# Editing a nanobody against a pyrin domain-containing protein

The target is a pyrin domain-containing protein from Mormyridae: MTGNSLTDLLLENLKELDDDQLKEFKWKLSHTKYKELKPLSRGQVKHLDRTDLADTMISSYMEVGALEVTLEILKNMTLNDLAGRLKEDLQKCNHIFNLSCFSYKF

The starting nanobody, numbered sequentially along its chain: EVQLLESGGGEVQPGGSLRLSCAASGFTDSNDYMHWYRQAPGKQREWVSTITYLGLELYAESVKGRFTISRDNAKNTLYLQMSSLRAEDTAVYYCARQDIYRPDFAVWGQGTLVTVKP

Folding the sequences together gives this model.
Amino acid sequence: MTGNSLTDLLLENLKELDDDQLKEFKWKLSHTKYKELKPLSRGQVKHLDRTDLADTMISSYMEVGALEVTLEILKNMTLNDLAGRLKEDLQKCNHIFNLSCFSYKF
Amino acid sequence: EVQLLESGGGEVQPGGSLRLSCAASGFTDSNDYMHWYRQAPGKQREWVSTITYLGLELYAESVKGRFTISRDNAKNTLYLQMSSLRAEDTAVYYCARQDIYRPDFAVWGQGTLVTVKP
Repeated sequence: MTGNSLTDLLLENLKELDDDQLKEFKWKLSHTKYKELKPLSRGQVKHLDRTDLADTMISSYMEVGALEVTLEILKNMTLNDLAGRLKEDLQKCNHIFNLSCFSYKF
Repeated sequence: EVQLLESGGGEVQPGGSLRLSCAASGFTDSNDYMHWYRQAPGKQREWVSTITYLGLELYAESVKGRFTISRDNAKNTLYLQMSSLRAEDTAVYYCARQDIYRPDFAVWGQGTLVTVKP
């Protein structure tokens, strides 16, 4: 059973990017649309380090949203080995979809 | 008022196949996260599979390679293609819809029974 948090998984993937790749990632992120959410602006992300970027993405997209946006951007950057590893790691985090922790009624 | 209705359940022999459907009504955004869960008698509801907003498919280890989740946005319908069915797959299967903004809130269907008989 994988015990990694989604926040840790996101940060691990951003840490795999070198500085040039991170610059490209941020540029693509600022041009990414996800549902009806306002895209993060270039000014919001341009100067963020990997840790602050992860926090900002989670604040904007929630945890799973941030990870699937990351996966899409990694594919668009042709970083397919990294994208493949991210997808595999998401498969191992199946306990995160246990809705017994959510407040809801039938 | 969002409503989900599952269908396609039934009795099947081990090794057999079934396709479950979940028809959604009252939605204006058919790309929200959609899930399948199941509950066997006397057990807690367990996660089976998820399809995300961007179409990422995730599966519980116990069904990986045997079940396929899919979605037809034109019909507002979620599917679960089940193959290589086993006795332990016997359960009531539920679909659920989850808004990304409210991950602690989901809409559930009433369930469809799948029985895998010896």

Every structure and binding outcome here is computed rather than measured.

Step 1. The verdict on Y53W, L56Y and A106D is improved predicted binding. In CDR2, Y53 rests against target Y34 and K35; the larger tryptophan also reaches target L37, Y61, G65, E68 and V69. Y56 keeps leucine's contact with target L71, adds K75 and hydrogen-bonds to E72. In CDR3, D106 picks up target L99. The broader CDR2 packing is a plausible cause, though no edit is tested alone. All three enter the baseline.

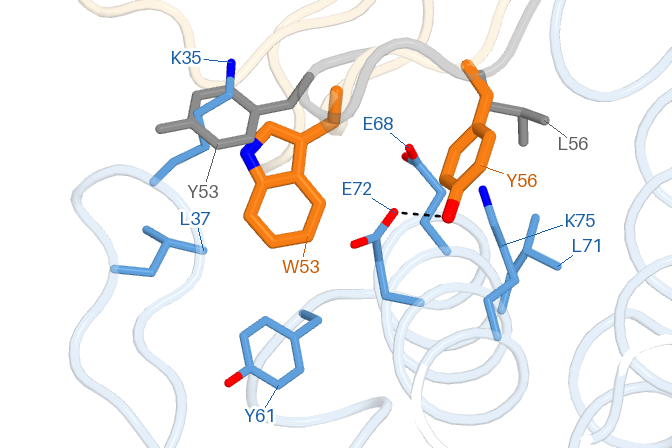
Y53W and L56Y among target K35, L37, Y61, E68, L71, E72 and K75, with old side chains gray, new ones orange and target residues blue. In every panel, a dashed line is a polar contact in that particular model; the text goes by what most predictions agree on, which may be fewer bonds.

Step 2. With S30D, L54I and L58M in place, predicted binding falls sharply. In the baseline, S30 in CDR1 hydrogen-bonds to target K35, while in CDR2, L54 lies against target Y34, E68 and V69, and L58 against Q91 and F97. The variant cannot be placed reliably on the target, so its contacts cannot tell us which edit does the damage.

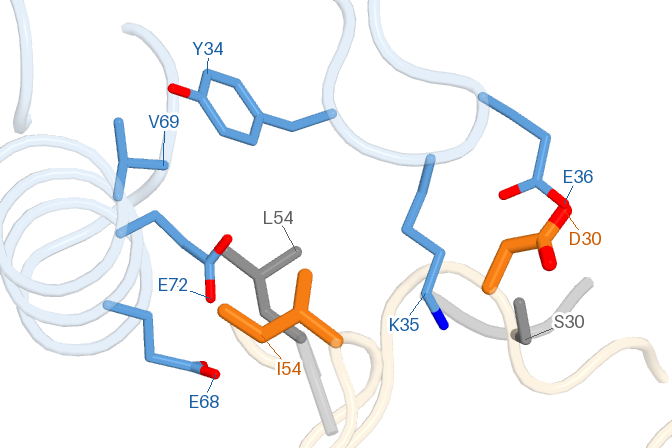
L54I and S30D, laid onto the baseline pose, near target Y34, K35, E68 and V69.

Step 3. Under Y56H, Y101T and P103Y, the modelled affinity moves downward. H56 still bonds to target E72 and adds E68, but its smaller ring misses K75. In CDR3, T101 gives up tyrosine's packing against target L37 and its hydrogen bond to the target S60 backbone. Y103 gains target M62 and E63, apparently too little to compensate. The baseline stands.

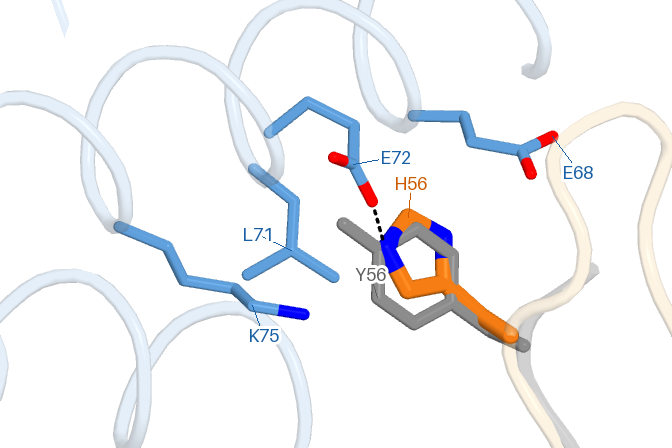
Y56H beside target E68, L71, E72 and K75.

Step 4. With the CDR2 edits L58Q and Y59L, the target is predicted to be engaged far worse than by the baseline. No dependable bound arrangement emerges. Y59 bonds to target Q91 through its backbone, which leucine could also do in principle. Suspicion therefore leans toward placing polar glutamine where L58 meets the ring of target F97, though the two edits cannot be separated.

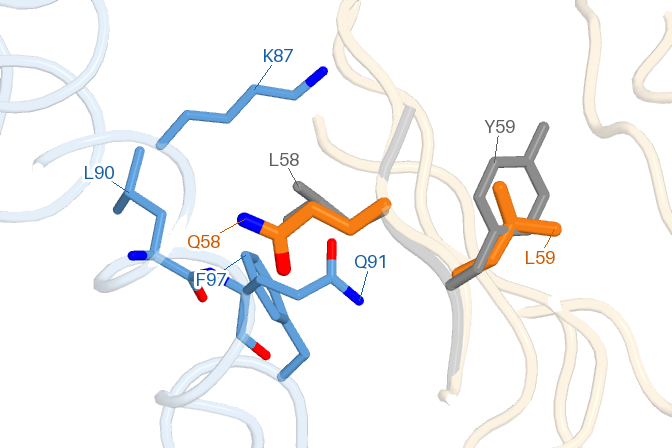
L58Q and Y59L, superimposed on the baseline pose, with target K87, L90, Q91 and F97.

Step 5. The verdict on L54I and D106N is reduced predicted binding. I54 keeps the backbone bond to target E68 but trades contact with target Y34 for E72, and N106 lets go of target L99. Isoleucine branches closer to the backbone than leucine, which may fit this spot less well, but the lost CDR3 contact could matter too. Neither edit is kept.

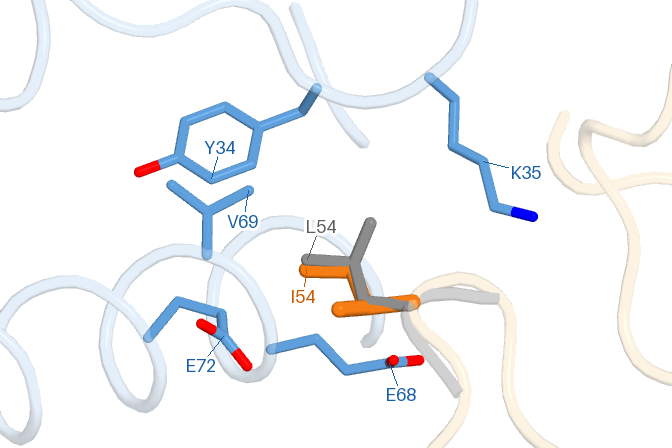
L54I among target Y34, K35, E68, V69 and E72.

Step 6. With I100L and Y101F in CDR3, computed binding rises. I100 only grazes target Y61 and M62, and L100 extends that light touch to L37 and G65. F101 stays against target L37 but loses M62 and the hydrogen bond to the target S60 backbone. These contacts do not readily explain the gain. Both edits join the baseline.

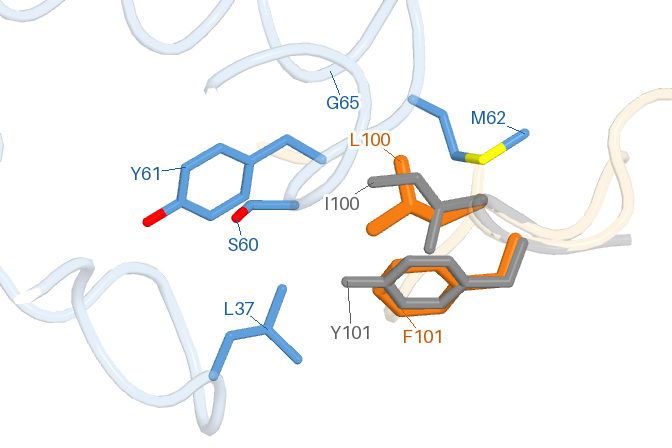
Y101F and I100L near target L37, S60, Y61, M62 and G65.

Step 7. Under S30E, Y59H and Q98V, the expected affinity drops. E30 loses serine's hydrogen bond to target K35 and forms no lasting salt bridge in return. H59 preserves the backbone bond to target Q91. In CDR3, valine cannot reproduce Q98's hydrogen bond to the target F97 backbone and meets target F102 instead. The binder also shifts, drawing W53 off target L37 and Y61, so the cost may be spread widely.

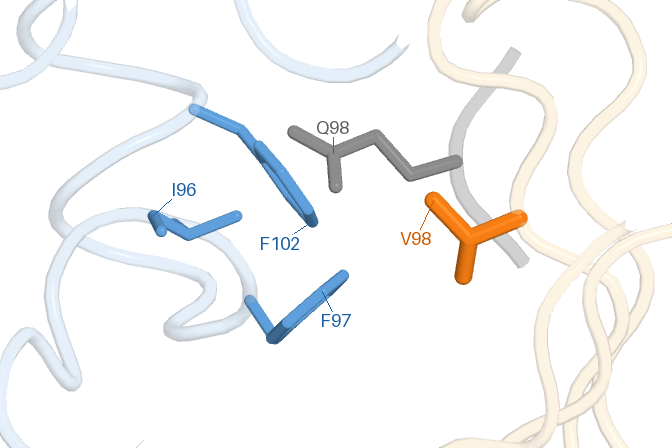
Q98V beside target I96, F97 and F102.

Step 8. With Y33M and Q98V in place, the target is engaged less well than by the baseline in the prediction. Y33 in CDR1 hydrogen-bonds to target E68 and the G65 backbone; methionine has no hydroxyl and retains only the packing against target V64. V98 again drops the bond to target F97. The binder repositions and W53 loses part of its contact patch, suggesting that these polar links help seat it.

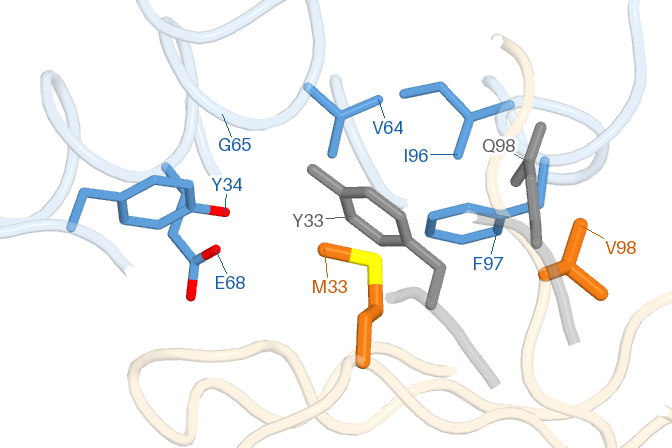
Y33M and Q98V with target V64, G65, E68 and F97.

Step 9. The verdict on W53E and Q98Y is weaker modelled binding. E53 forms a salt bridge with target K35 but abandons tryptophan's packing against target L37, Y61, G65, E68 and V69. Y98 leaves target F97 for L99, losing the hydrogen bond. A charge pair seems a poor exchange for a broad aromatic surface, although Q98Y may share the blame.

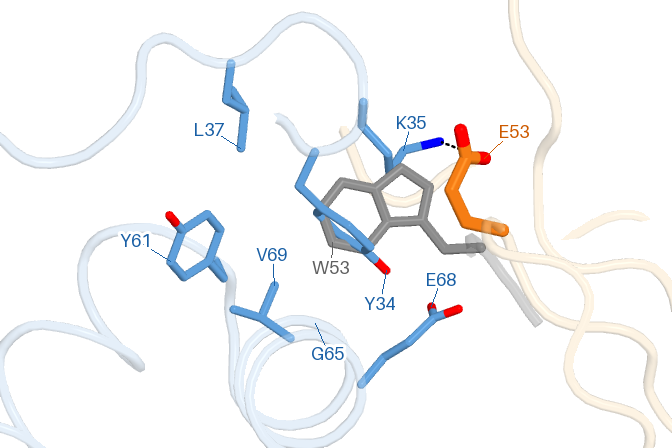
W53E among target Y34, K35, L37, Y61 and E68.

Step 10. With L54V and L58Y in place, predicted binding falls steeply. The baseline's L54 touches target Y34, E68, V69 and E72, and its L58 now lies against target K87 and Q91. Valine may be too short for the first site and tyrosine too bulky for the second, but the variant's placement is too uncertain to check either idea.

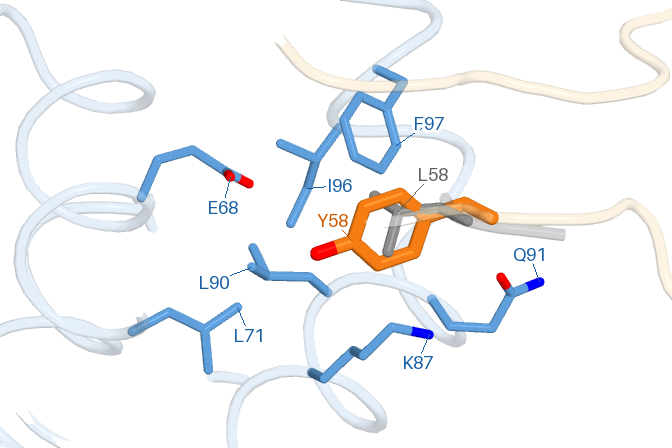
L58Y near target K87, L90, Q91 and F97.

Step 11. Under Y56F and D106K, the computed affinity moves downward. F56 still lies along target L71, E72 and K75, but without a hydroxyl it loses the hydrogen bond to E72. K106 brushes target N98, whereas D106 has no stable partner in this baseline. The missing hydroxyl is a reasonable suspect, though the charge reversal comes with it, and W53 also slips off target L37 and Y61.

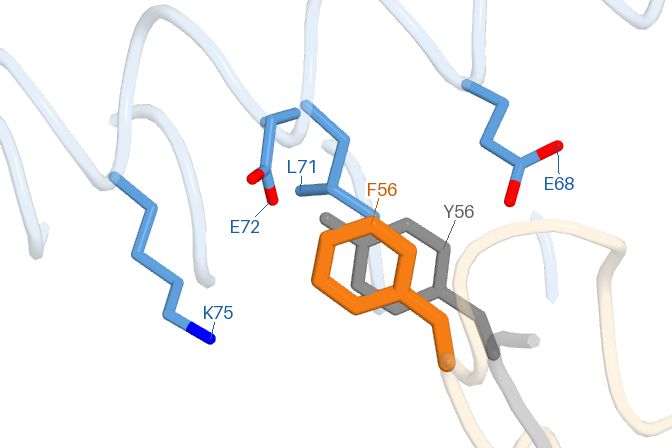
Y56F against target E68, L71, E72 and K75.

Step 12. With W53H and L58N, the target is expected to be engaged much less well than by the baseline. The prediction settles on no trustworthy complex. Histidine offers a smaller, more polar ring to the patch around target Y34, L37 and Y61, while asparagine shortens the side chain facing target K87 and Q91. Both remove hydrophobic surface that probably holds CDR2 in place.

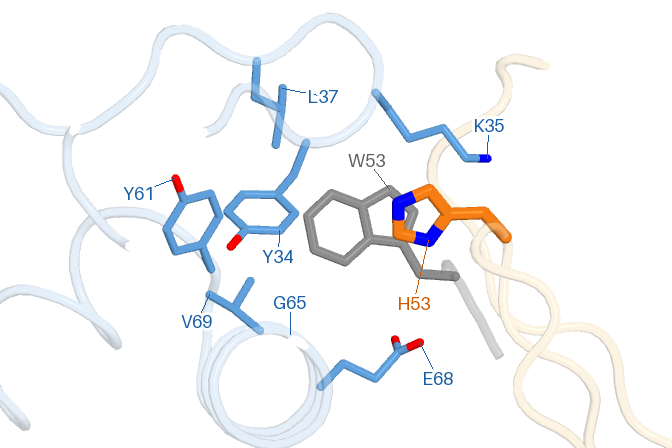
W53H, laid onto the baseline pose, among target Y34, K35, L37, Y61 and E68.

Step 13. The verdict on the CDR3 edits P103R and F105P is stronger predicted binding. R103 keeps proline's contact with target M62 and adds a salt bridge to target E63, a natural partner for a long, positive side chain. Position 105 has no consistent contact before or after, though proline might reshape the loop. The binder shifts, with E57 bonding to target Q91 through its backbone and L58 reaching target L90, while L54 and Y56 shed some packing. Either edit could contribute, and both enter the baseline.

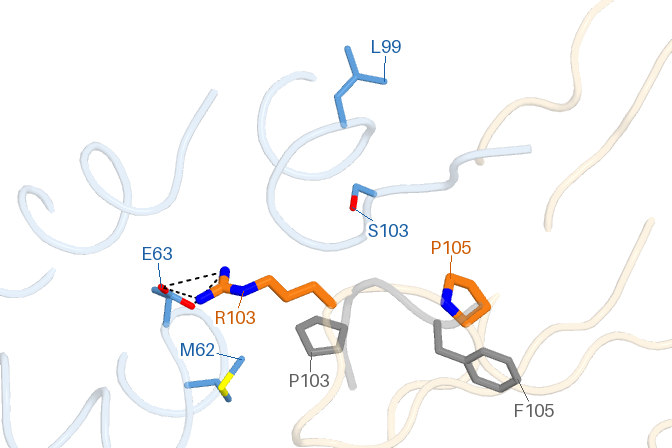
P103R and F105P with target M62, E63, L99 and S103.

Step 14. With W53F and Y56W in place, modelled binding falls a long way. F53 packs against only target Y34 and K35, leaving the rest of tryptophan's patch. W56 keeps a hydrogen bond to target E72 and reaches K75 and K87, but the binder moves and E57 loses its bond to target Q91. An aromatic ring alone may be insufficient at 53, or the bulk at 56 may displace the loop.

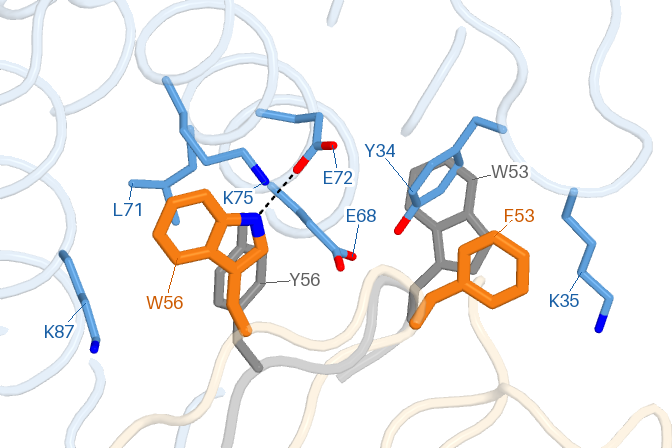
W53F and Y56W beside target Y34, K35, E68, L71, E72, K75 and K87.

Step 15. Under T50F and G55R in CDR2, the predicted affinity drops sharply. T50 has no regular target partner, and G55 only skims target E68. F50 gains packing against target V64 and F97, while R55 finds nothing to hold. The binder shifts, breaking Y33's bond to target E68 and W53's to K35. Added bulk, or the loss of glycine's flexibility, may disrupt more than the new packing repays.

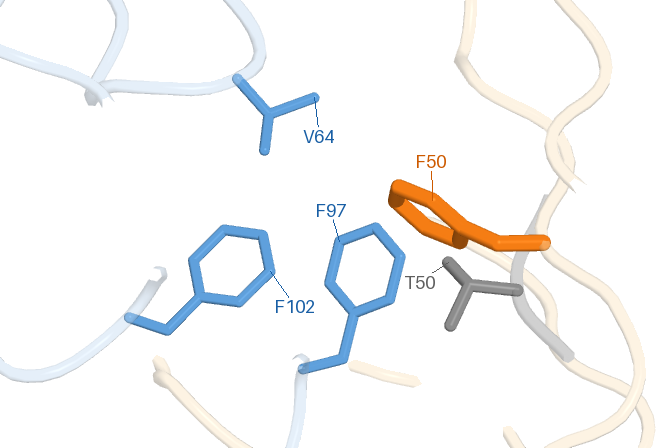
T50F near target V64, F97 and F102.

Step 16. With S30I and Y59P, computed engagement of the target is far poorer than the baseline's. I30 loses the backbone bond to target K35. P59 touches target Q91 but lacks the backbone bond that Y59 now makes to target N94. Proline has no amide hydrogen and restricts the backbone, which could explain that loss. W53 also stops packing against target E68 and V69.

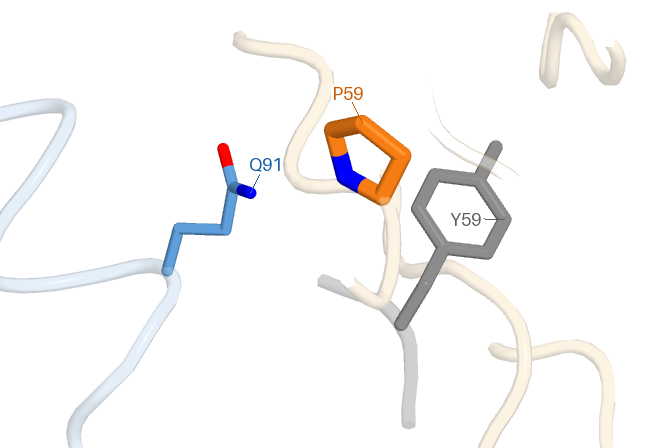
Y59P beside target Q91.

Step 17. The verdict on N31S, Y33I and W53Y is greatly reduced predicted binding. In CDR1, S31 loses asparagine's faint contacts with target K35, E36 and L37, and I33 keeps target V64 but forfeits the bonds to G65 and E68. Back at tyrosine, position 53 packs against only target Y34 and K35, and the binder shifts. Weakening two anchors at once probably accounts for the size of the drop.

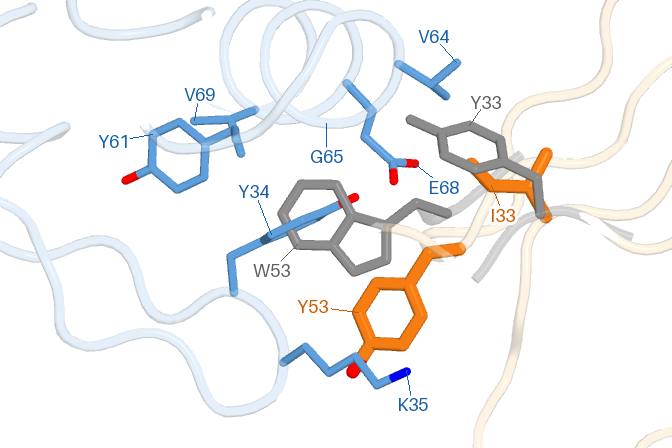
W53Y and Y33I among target Y34, K35, V64, G65 and E68.

The best design is the baseline from step 13, predicted to bind far better than the start. It carries Y53W, L56Y, I100L, Y101F, P103R, F105P and A106D.

Its sequence: EVQLLESGGGEVQPGGSLRLSCAASGFTDSNDYMHWYRQAPGKQREWVSTITWLGYELYAESVKGRFTISRDNAKNTLYLQMSSLRAEDTAVYYCARQDLFRRDPDVWGQGTLVTVKP

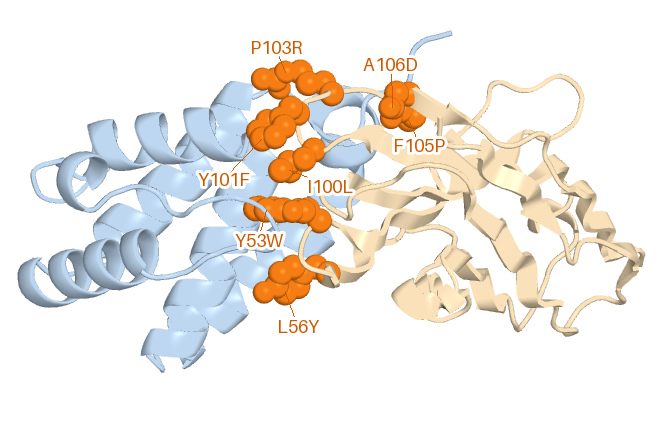
The whole final complex, with the target pale blue, the binder pale orange and side chains that differ from the start as orange spheres.

The predictions favor a binder that leads with CDR2, although edits always come in groups, so each position's role is an inference. They favor tryptophan at 53, spanning target Y34, K35, L37, Y61, G65, E68 and V69, with leucine beside it at 54. Position 56 suits tyrosine, whose ring covers target L71 while its hydroxyl bonds to E72. Position 58 suits leucine, against target L90, Q91 and F97.

Around that core, the predictions favor well-placed polar groups: Y33 and T52 bonding to target E68, arginine at 103 pairing with target E63, and backbone bonds from S30, E57 and Y59 to target K35, Q91 and N94, respectively. Hydrophobic L100 and F101 accompany a gain without a clear structural reason, and Q98 looks worth keeping.

They argue against smaller side chains at 53, isoleucine or valine at 54, removing the hydroxyl at 33 or 56, adding bulk at 50 and 55 together, and proline at 59. Replacing L58 looks riskiest, since every variant that does so is left without a reliable predicted complex.